The target is the large ribosomal subunit protein eL22 from Bacillariophyta.

Target sequence: MVKGKKSIVKFVIDCTQPVDDKVLDVAQFEKYLHDRLKIGGKTGQLATSGVVLSRDRTKLTVASPAELGFSKRQLKYLSKRYLKKQQLKNYMRVVAASKNSYEMRYYAISGGDGDDEE

Starting minibinder sequence: PSERRRRIRELVARYAAQGLDEDAIMERLAEEHPELFIEMTDEDWDLLAELMDEVERERRRRQQ

Structure prediction before any mutation:
């Protein structure tokens, strides 16, 4: 039976833009995260820790027990590394869309250059 | 800087000097120094990203 308190935090990575443009395969990205996400410093611990990775066509969701303290920053780190490995880093950024979500967004077109503004 | 960030810099530099790429460095860190990942802060993850960018730039330079 469930514990007396059940609290789940969901983190979302919205890949809609690159997936719709067919430059990113969300299933492959999900596998990348699955293989590299660390719980307690170790990979391969998602199932034993109650962390569930899922996808809804263009969005990835990481559902974690709130008490686990899952690191949102690790998601950003891996997402940025994945974009680099797919040679998309010059075209796209990973930005915070809300408290618990990130979005993969193209650079603004108006500048015309891939300005490295920080 | 904290003691953890100092260790991360040292270990990444050591593994990079051995010719390891980003993925291999991460695997070695997790295998030999798993304690570093137990309480990584956002700042620690940011540092790691910066160090890995430098590792990849140096590897590319040497391969030219």
């Amino acid at each position: 039976m469930v514990k007396g308190k059940k609290s789940i935090v969901k983190f979302v990575i919205d890949c809609t833009q690159p997936v719709d443009d067919k430059v990113l395969d969300v299933a492959q990205f999900e596998k990348y995260l699955h293989d590299r996400l660390k719980i307690g410093g170790k990979t391969g611990q998602l199932a034993t820790s109650g962390v569930v990775l899922s996808r809804d066509r263009t969005k990835l969701t990481v559902a974690s027990p709130a008490e686990l303290g899952f690191s949102k920053r690790q998601l950003k780190y891996l997402s940025k590394r994945y974009l680099k490995k797919q040679q998309l880093k010059n075209y796209m950024r990973v930005v915070a869309a809300s408290k618990n979500s990130y979005e993969m967004r193209y650079y603004a077109i108006s500048g015309g250059d891939g300005d490295d503004e920080e | 800087p904290s003691e953890r960030r100092r260790r991360i810099r040292e270990l990444v530099a050591r593994y990079a000097a051995q010719g390891l790429d980003e993925d291999a460095i991460m695997e070695r860190l997790a295998e030999e120094h798993p304690e570093l990942f137990i309480e990584m802060t956002d700042e620690d993850w940011d540092l790691l990203a910066e160090l890995m960018d430098e590792v990849e730039r140096e590897r590319r330079r040497r391969q030219q």

All structures and binding outcomes here are computed by a model, not measured.

## Variant 1: F37->I, I38->A, M52->F

In the starting binder, loop residues F37 and I38 rest against target K38 and G41, and G40, respectively, while M52 in helix 3 grazes target Y77 and R81. If the binder takes on F37->I, I38->A and M52->F, its engagement will likely be impaired. No reliable pose emerges, so the smaller loop residues and the bulkier F52 cannot be judged separately. The starting design remains the baseline.

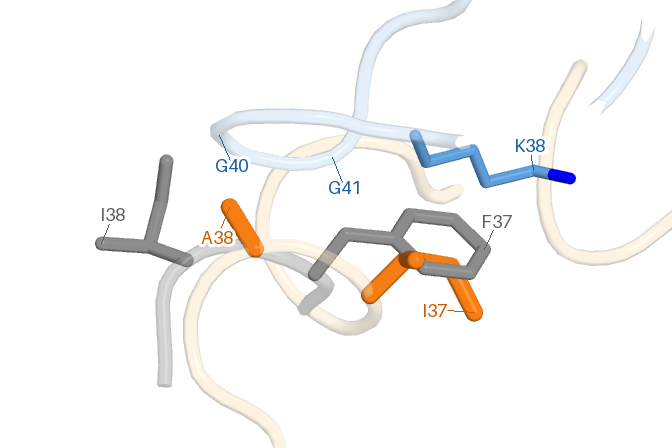
F37->I and I38->A near target K38, G40 and G41, with old side chains gray, new ones orange and target residues blue. In every panel, a dashed line is a polar contact in that particular model; the text follows the consensus of the predictions, so the two can differ.

## Variant 2: A49->D

Binder A49, in helix 3, lies against target Y77. For A49->D, the model expects binding to rise. The aspartate keeps that contact, forms salt bridges with target K80, R81 and K84, and makes a backbone hydrogen bond to R81. It probably supplies a countercharge to a basic patch that alanine leaves unanswered. This variant becomes the baseline.

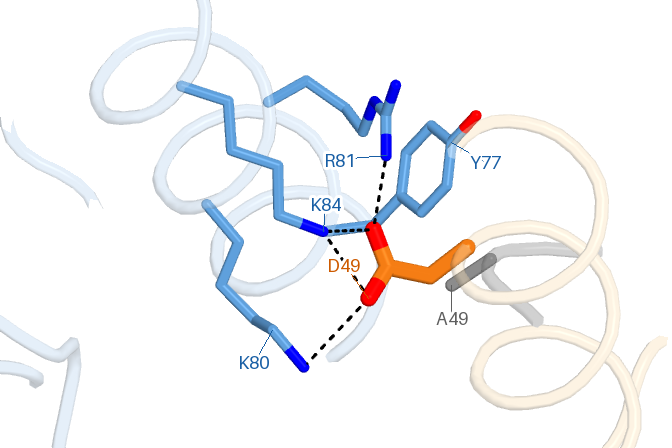
A49->D with target Y77, K80, R81 and K84.

## Variant 3: E22->D, D46->E, D49->E

Binder E22, in helix 2, pairs with target R81 and K85; D46 has no steady partner, and D49 engages the basic patch. Following E22->D, D46->E and D49->E, the binder is predicted to bind less tightly. D22 retains only R81, E46 brushes target R73, and E49 lies against Y77 and K80, pairing with K80 alone. Every charge is conserved, which suggests that reach matters too. The baseline stands.

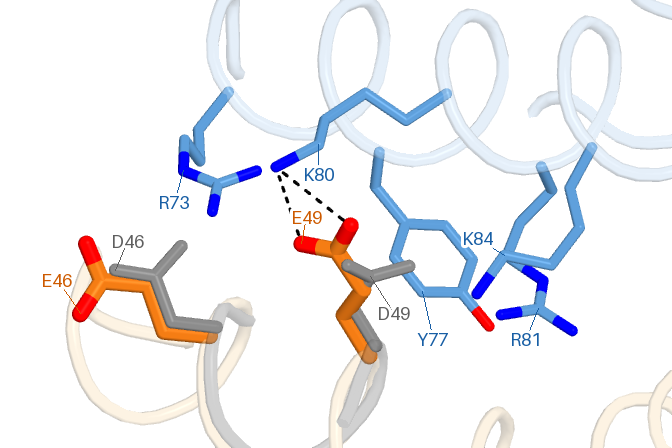
D49->E and D46->E with target R73, Y77, K80, R81 and K84.

## Variant 4: E22->K, A30->K

In helix 2, binder E22 bridges target R81 and K85, and A30 sits against target K38. Together, E22->K and A30->K push predicted binding sharply downward. The model finds no dependable pose. Both lysines would face positive target residues, making repulsion a plausible cause, and neither is kept.

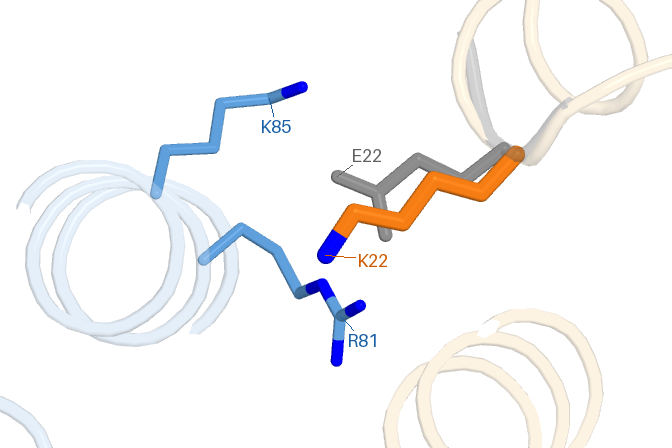
E22->K, laid onto the baseline's pose, with target R81 and K85.

## Variant 5: E22->F, F37->Y, E56->K

Binder E22 pairs with target R81 and K85, F37 has no lasting contact in this baseline, and E56 skims R81. With E22->F, F37->Y and E56->K, engagement likely fades markedly. The binder cannot be placed with confidence. Removing two acids and adding a lysine probably weakens its attraction to this basic surface. The baseline is unchanged.

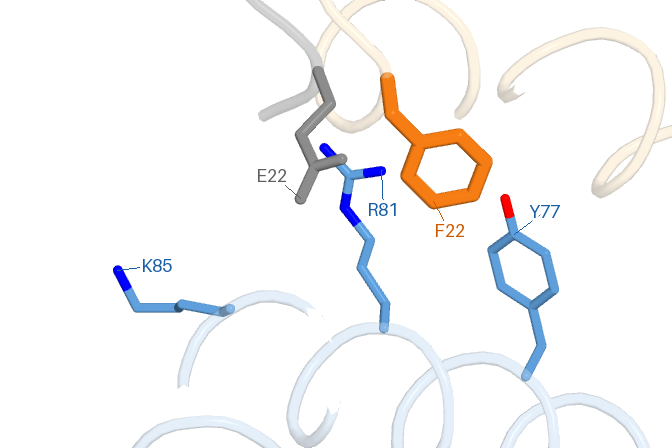
E22->F with target Y77, R81 and K85.

## Variant 6: P34->S

Binder P34 lies in a loop and has no steady target contact. If the binder takes on P34->S, its engagement will likely be preserved. Serine just reaches target G41, and binder D53 gains a salt bridge to target K89, without a clear net benefit. The position appears peripheral, and the baseline keeps proline.

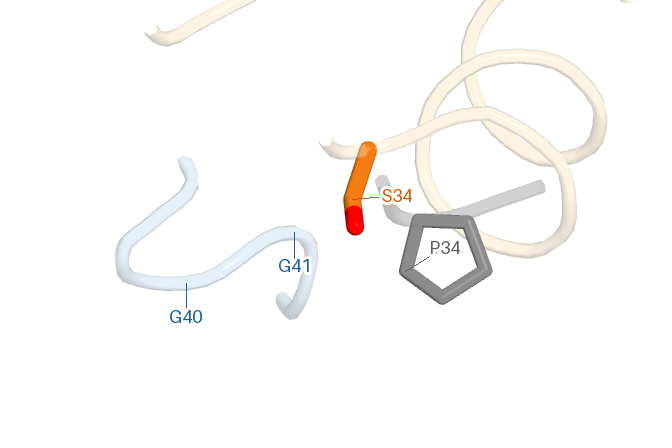
P34->S with target G40 and G41.

## Variant 7: D23->E, D49->S, D53->N

Binder D23 pairs with target R36, D49 with K80, R81 and K84, and D53 with R81 and K84. For D23->E, D49->S and D53->N, the model expects binding to fall steeply. E23 still pairs with R36, but S49 only rests on Y77 and N53 offers just a hydrogen bond to K84. Neutral polar groups seem poor substitutes for the helix 3 charges, though their effects are not separated. The variant is dropped.

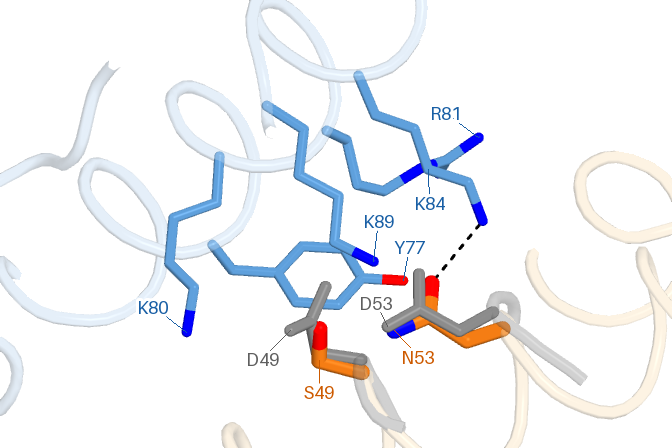
D49->S and D53->N with target Y77, K80, R81, K84 and K89.

## Variant 8: E22->I, D46->Q

Binder E22 bridges target R81 and K85, while D46 lacks a stable partner. Following E22->I and D46->Q, the binder is predicted to bind much less tightly. I22 leans on R81 without pairing, and Q46 touches and hydrogen-bonds to target R73. The links from binder D23 to target R36 and from D49 to K84 also disappear. The new neutral contacts apparently cannot repay the lost salt bridges, and the baseline holds.

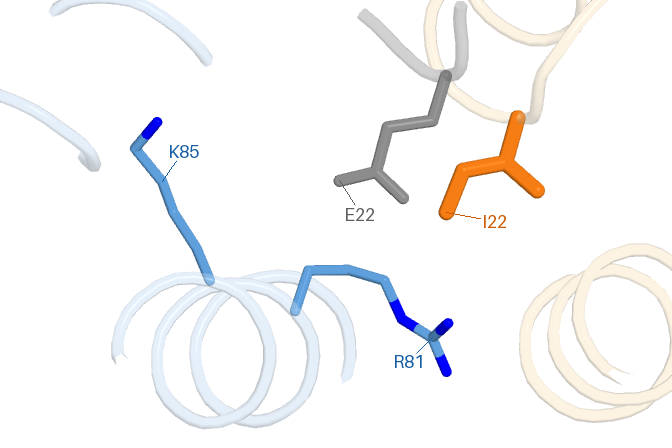
E22->I with target R81 and K85.

## Variant 9: P34->E, E56->A

Binder P34 makes no consistent contact, and E56 only grazes target R81. The pair P34->E and E56->A drives predicted binding far downward. No trustworthy pose results, and such sparse original contacts do not explain the loss. Neither mutation is retained.

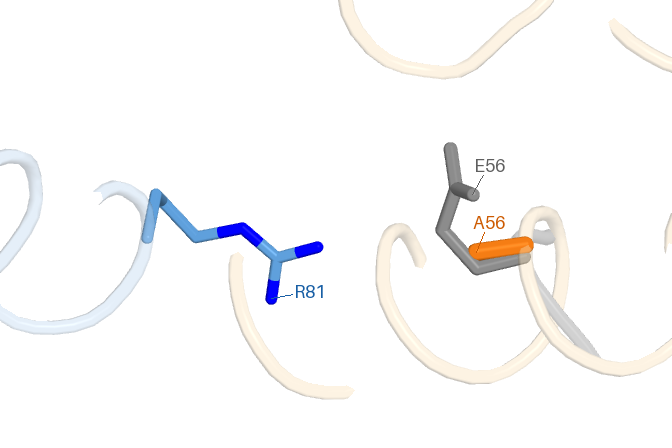
E56->A, laid onto the baseline's pose, with target R81.

## Variant 10: D42->N, D49->E

In helix 3, binder D42 rests on target R73, while D49 touches Y77 and pairs with K80, R81 and K84. With D42->N and D49->E, engagement likely intensifies. N42 scarcely meets R73, and E49 lies along Y77 and K80 with a salt bridge to K80. Glutamate's extra methylene may improve packing and suits a helix, but neither mutation is isolated. Since variant 3 also carries E49, its decline may stem from its other changes. Both mutations enter the baseline.

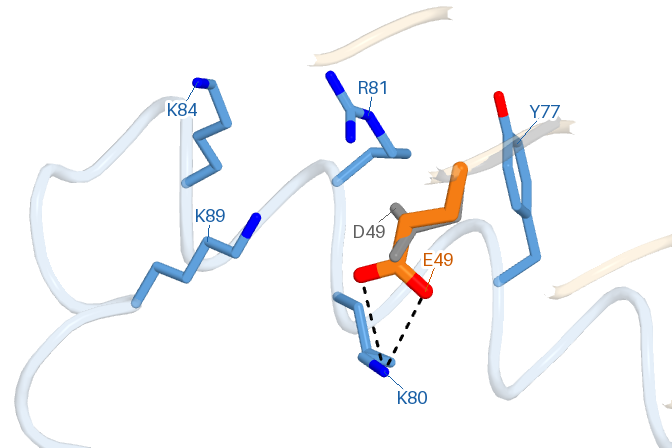
D49->E with target Y77, K80, R81, K84 and K89.

## Variant 11: W45->M, R60->E

Binder W45 spreads across target R73, Q74 and Y77, whereas R60, later in helix 3, has no steady contact. If the binder takes on W45->M and R60->E, its engagement will likely be severely impaired. M45 keeps R73 and Y77 but loses Q74, E60 finds no partner, and binder E22 gains a hydrogen bond to Y77. Loss of the broad indole surface is the likelier cause, although E60 may contribute. The baseline stays.

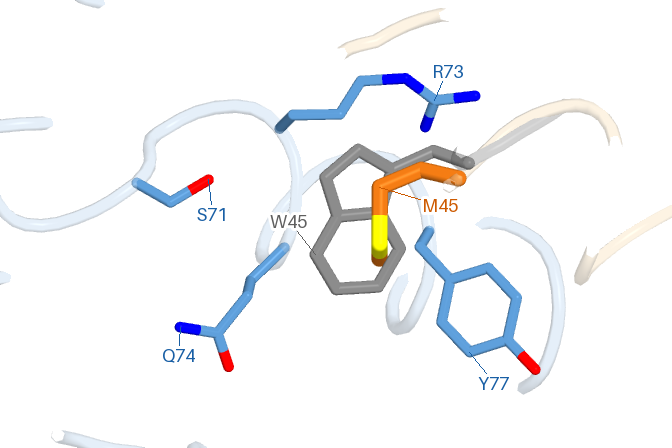
W45->M with target S71, R73, Q74 and Y77.

## Variant 12: L11->I, E27->D, N42->D

Binder L11 in helix 1 and E27 in helix 2 make no steady target contact, and N42 brushes target R73. For L11->I, E27->D and N42->D, the model expects binding to rise. I11 stays out of the interface, D27 pairs with target R36 and K38, and the restored D42 pairs with R73.

Binder D23 adds packing and a backbone hydrogen bond to R36, and E22 regains target K85, while the binder's F37 and I38 lose their loop contacts. Better-placed acids probably outweigh that loss. All three mutations join the baseline.

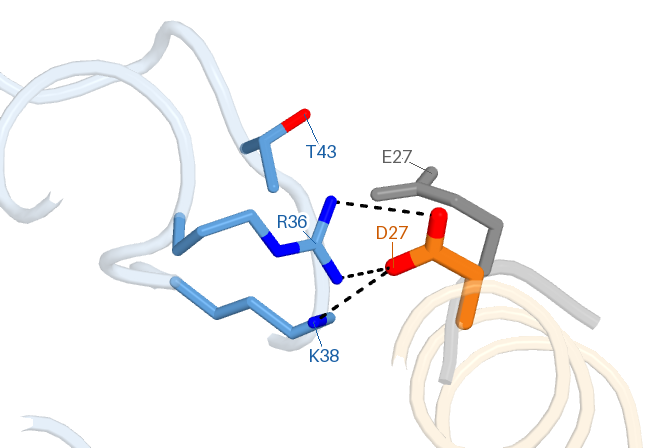
E27->D with target R36, K38 and T43.

## Variant 13: E49->G

Binder E49 lies against target Y77 and K80, pairs with K80 and makes a backbone hydrogen bond to R81. On its own, E49->G is predicted to make binding far weaker. Of these contacts only the backbone bond survives, and binder D46 loses its salt bridge to target R73. Glycine removes both charge and packing, and may also loosen the helix. Glutamate is kept.

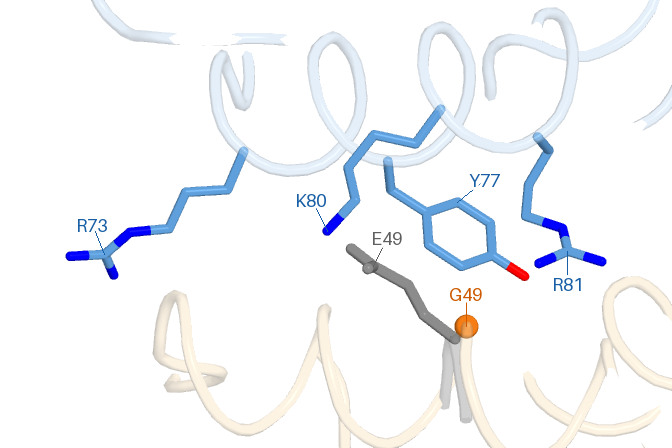
E49->G with target R73, Y77, K80 and R81.

## Variant 14: D23->Q, D46->E

Binder D23 is held closely against target R36 and pairs with both R36 and K85; D46 now pairs with R73. Together, D23->Q and D46->E send predicted binding steeply downward. Q23 keeps only a hydrogen bond to R36, and E46 leaves R73 to graze K80. Binder E22 loses target K85 and D27 loses R36, though E56 gains R81. The charge network around helix 2 appears to unravel, and the baseline stands.

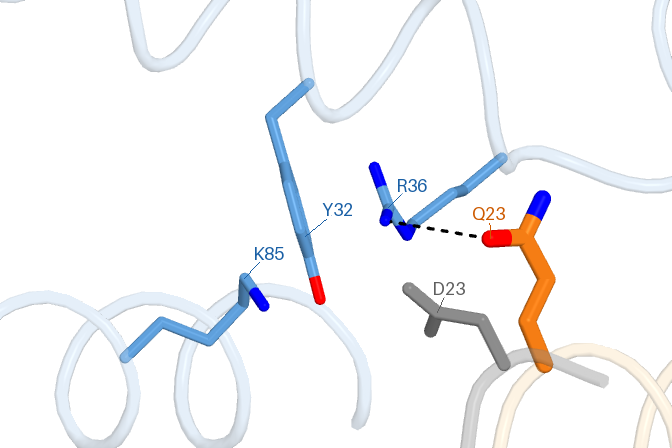
D23->Q with target Y32, R36 and K85.

## Variant 15: E22->R, E49->Q

Binder E22 pairs with target R81 and K85, and E49 with K80. The E22->R, E49->Q variant's engagement likely fades drastically. The model settles on no credible pose. Reversing one charge and erasing another probably spoils the match to the target's basic helix, so the variant is set aside.

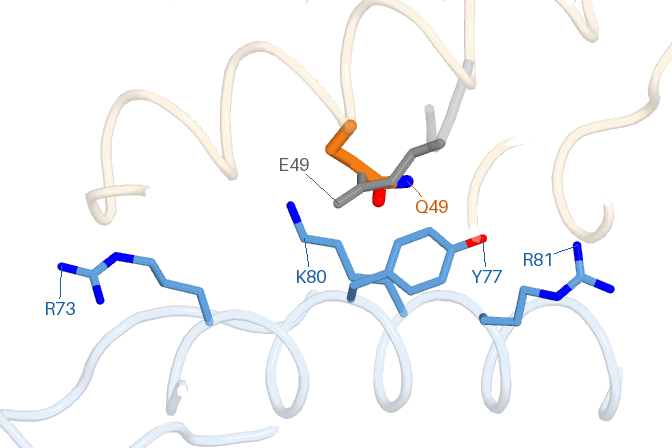
E49->Q with target R73, Y77, K80 and R81.

## Variant 16: W45->Y, D46->W, E49->W

Binder W45 covers target R73, Q74 and Y77, while D46 and E49 pair with R73 and K80, respectively. If the binder takes on W45->Y, D46->W and E49->W, its engagement will likely be greatly impaired. Y45 retains the same partners, W46 skims K80, and W49 spreads over Y77, K80, R81 and K89. Both salt bridges vanish, and binder M26 loses target Y77. Aromatic bulk seems unable to replace charge here, and the baseline remains.

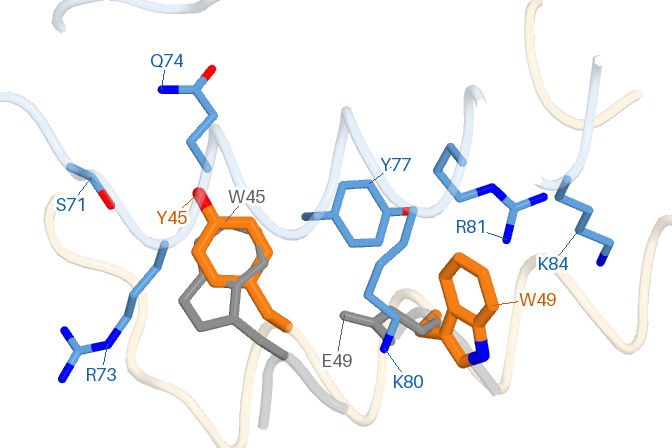
E49->W and W45->Y with target S71, R73, Q74, Y77, K80, R81 and K84.

## Variant 17: E22->D, A30->E, E49->W

Binder E22 bridges target R81 and K85, A30 nestles against K38 and G41, and E49 pairs with K80. For E22->D, A30->E and E49->W, the model expects binding to fall a long way. No pose is convincing. Shorter reach at 22, crowding at 30 and lost charge at 49 could each contribute; none of the mutations is kept.

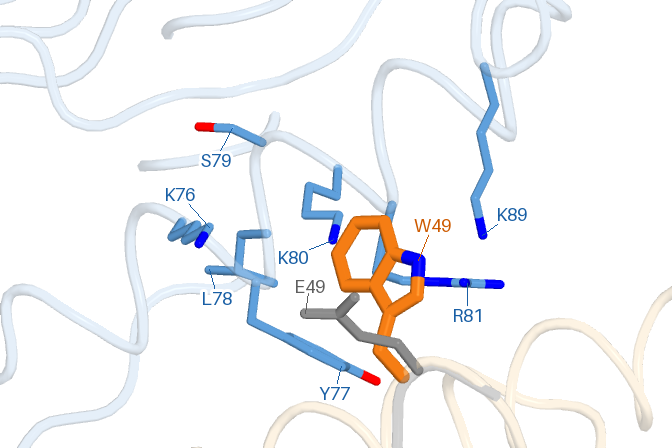
E49->W, laid onto the baseline's pose, with target K76, Y77, L78, S79, K80, R81 and K89.

## Variant 18: D46->K, D53->Q

Binder D46 pairs with target R73, and D53 with R81 and K89. Following D46->K and D53->Q, the binder is predicted to bind far less tightly. Its placement becomes uncertain. K46 would bring a like charge toward R73 while Q53 cannot form salt bridges, which plausibly weakens helix 3's hold. The baseline is retained.

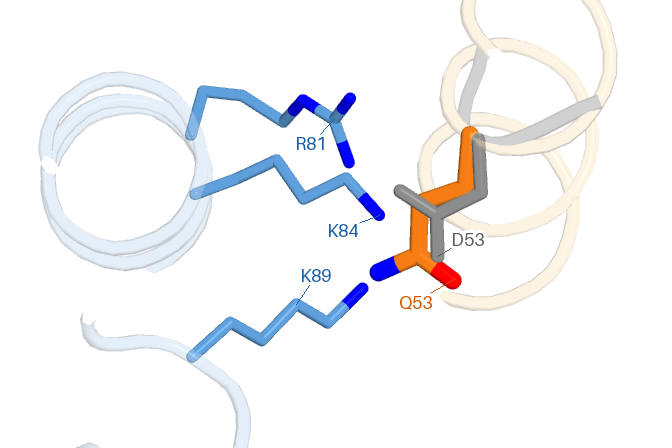
D53->Q, laid onto the baseline's pose, with target R81, K84 and K89.

## Variant 19: E49->D, M52->I

Binder E49 lies along target Y77 and K80 and pairs with K80, while M52 lightly touches Y77 and R81. Combined, E49->D and M52->I push predicted binding strongly downward. D49 trades K80 for salt bridges to R81 and K84, I52 presses on R81, and binder D23 loses target K85. Aspartate is favorable against alanine in variant 2, so the cost may lie in giving up glutamate's fit, in the β-branched isoleucine, or both. The baseline is unchanged.

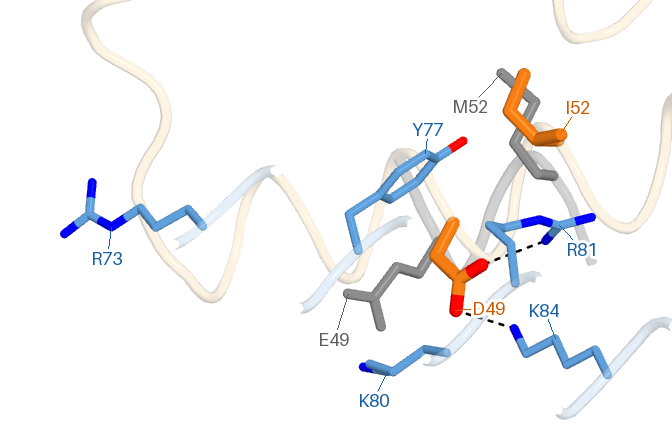
E49->D and M52->I with target R73, Y77, K80, R81 and K84.

## What the target favors

The best design is variant 12, which carries L11->I, E27->D and A49->E relative to the start. It has a confidently modelled interface and is predicted to bind far better than the starting binder.

Final sequence: PSERRRRIREIVARYAAQGLDEDAIMDRLAEEHPELFIEMTDEDWDLLEELMDEVERERRRRQQ

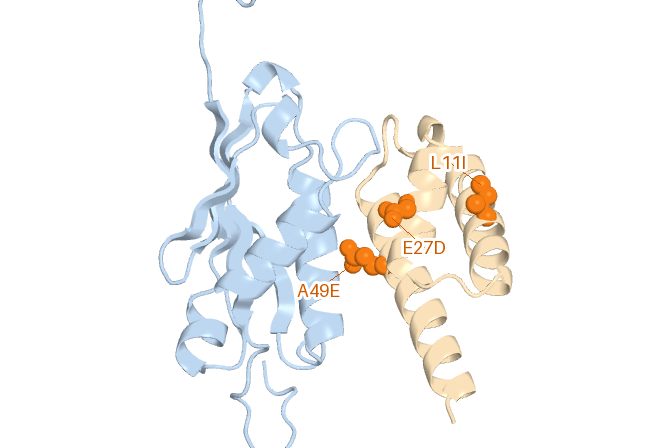
The whole final complex, with the target pale blue, the binder pale orange and side chains that differ from the start as orange spheres.

The predictions favor well-placed acids on two binder helices, facing a surface rich in arginine and lysine. In helix 2, E22 meets target R81 and K85, D23 meets R36 and K85, and D27 meets R36 and K38. In helix 3, D42 and D46 meet target R73, E49 meets K80, and D53 meets R81 and K89. The evidence is most direct at binder position 49, where single mutations favor an acid over alanine or glycine; preferences between aspartate and glutamate rest on combined changes.

Alongside these charges, the favored design places a broad aromatic, W45, on target R73, Q74 and Y77, the nonpolar M26 on Y77, and the small A30 against K38 and G41. The predictions argue against putting positive residues on this face, exchanging its acids for neutral or bulky groups, or assuming that acids of different length are interchangeable.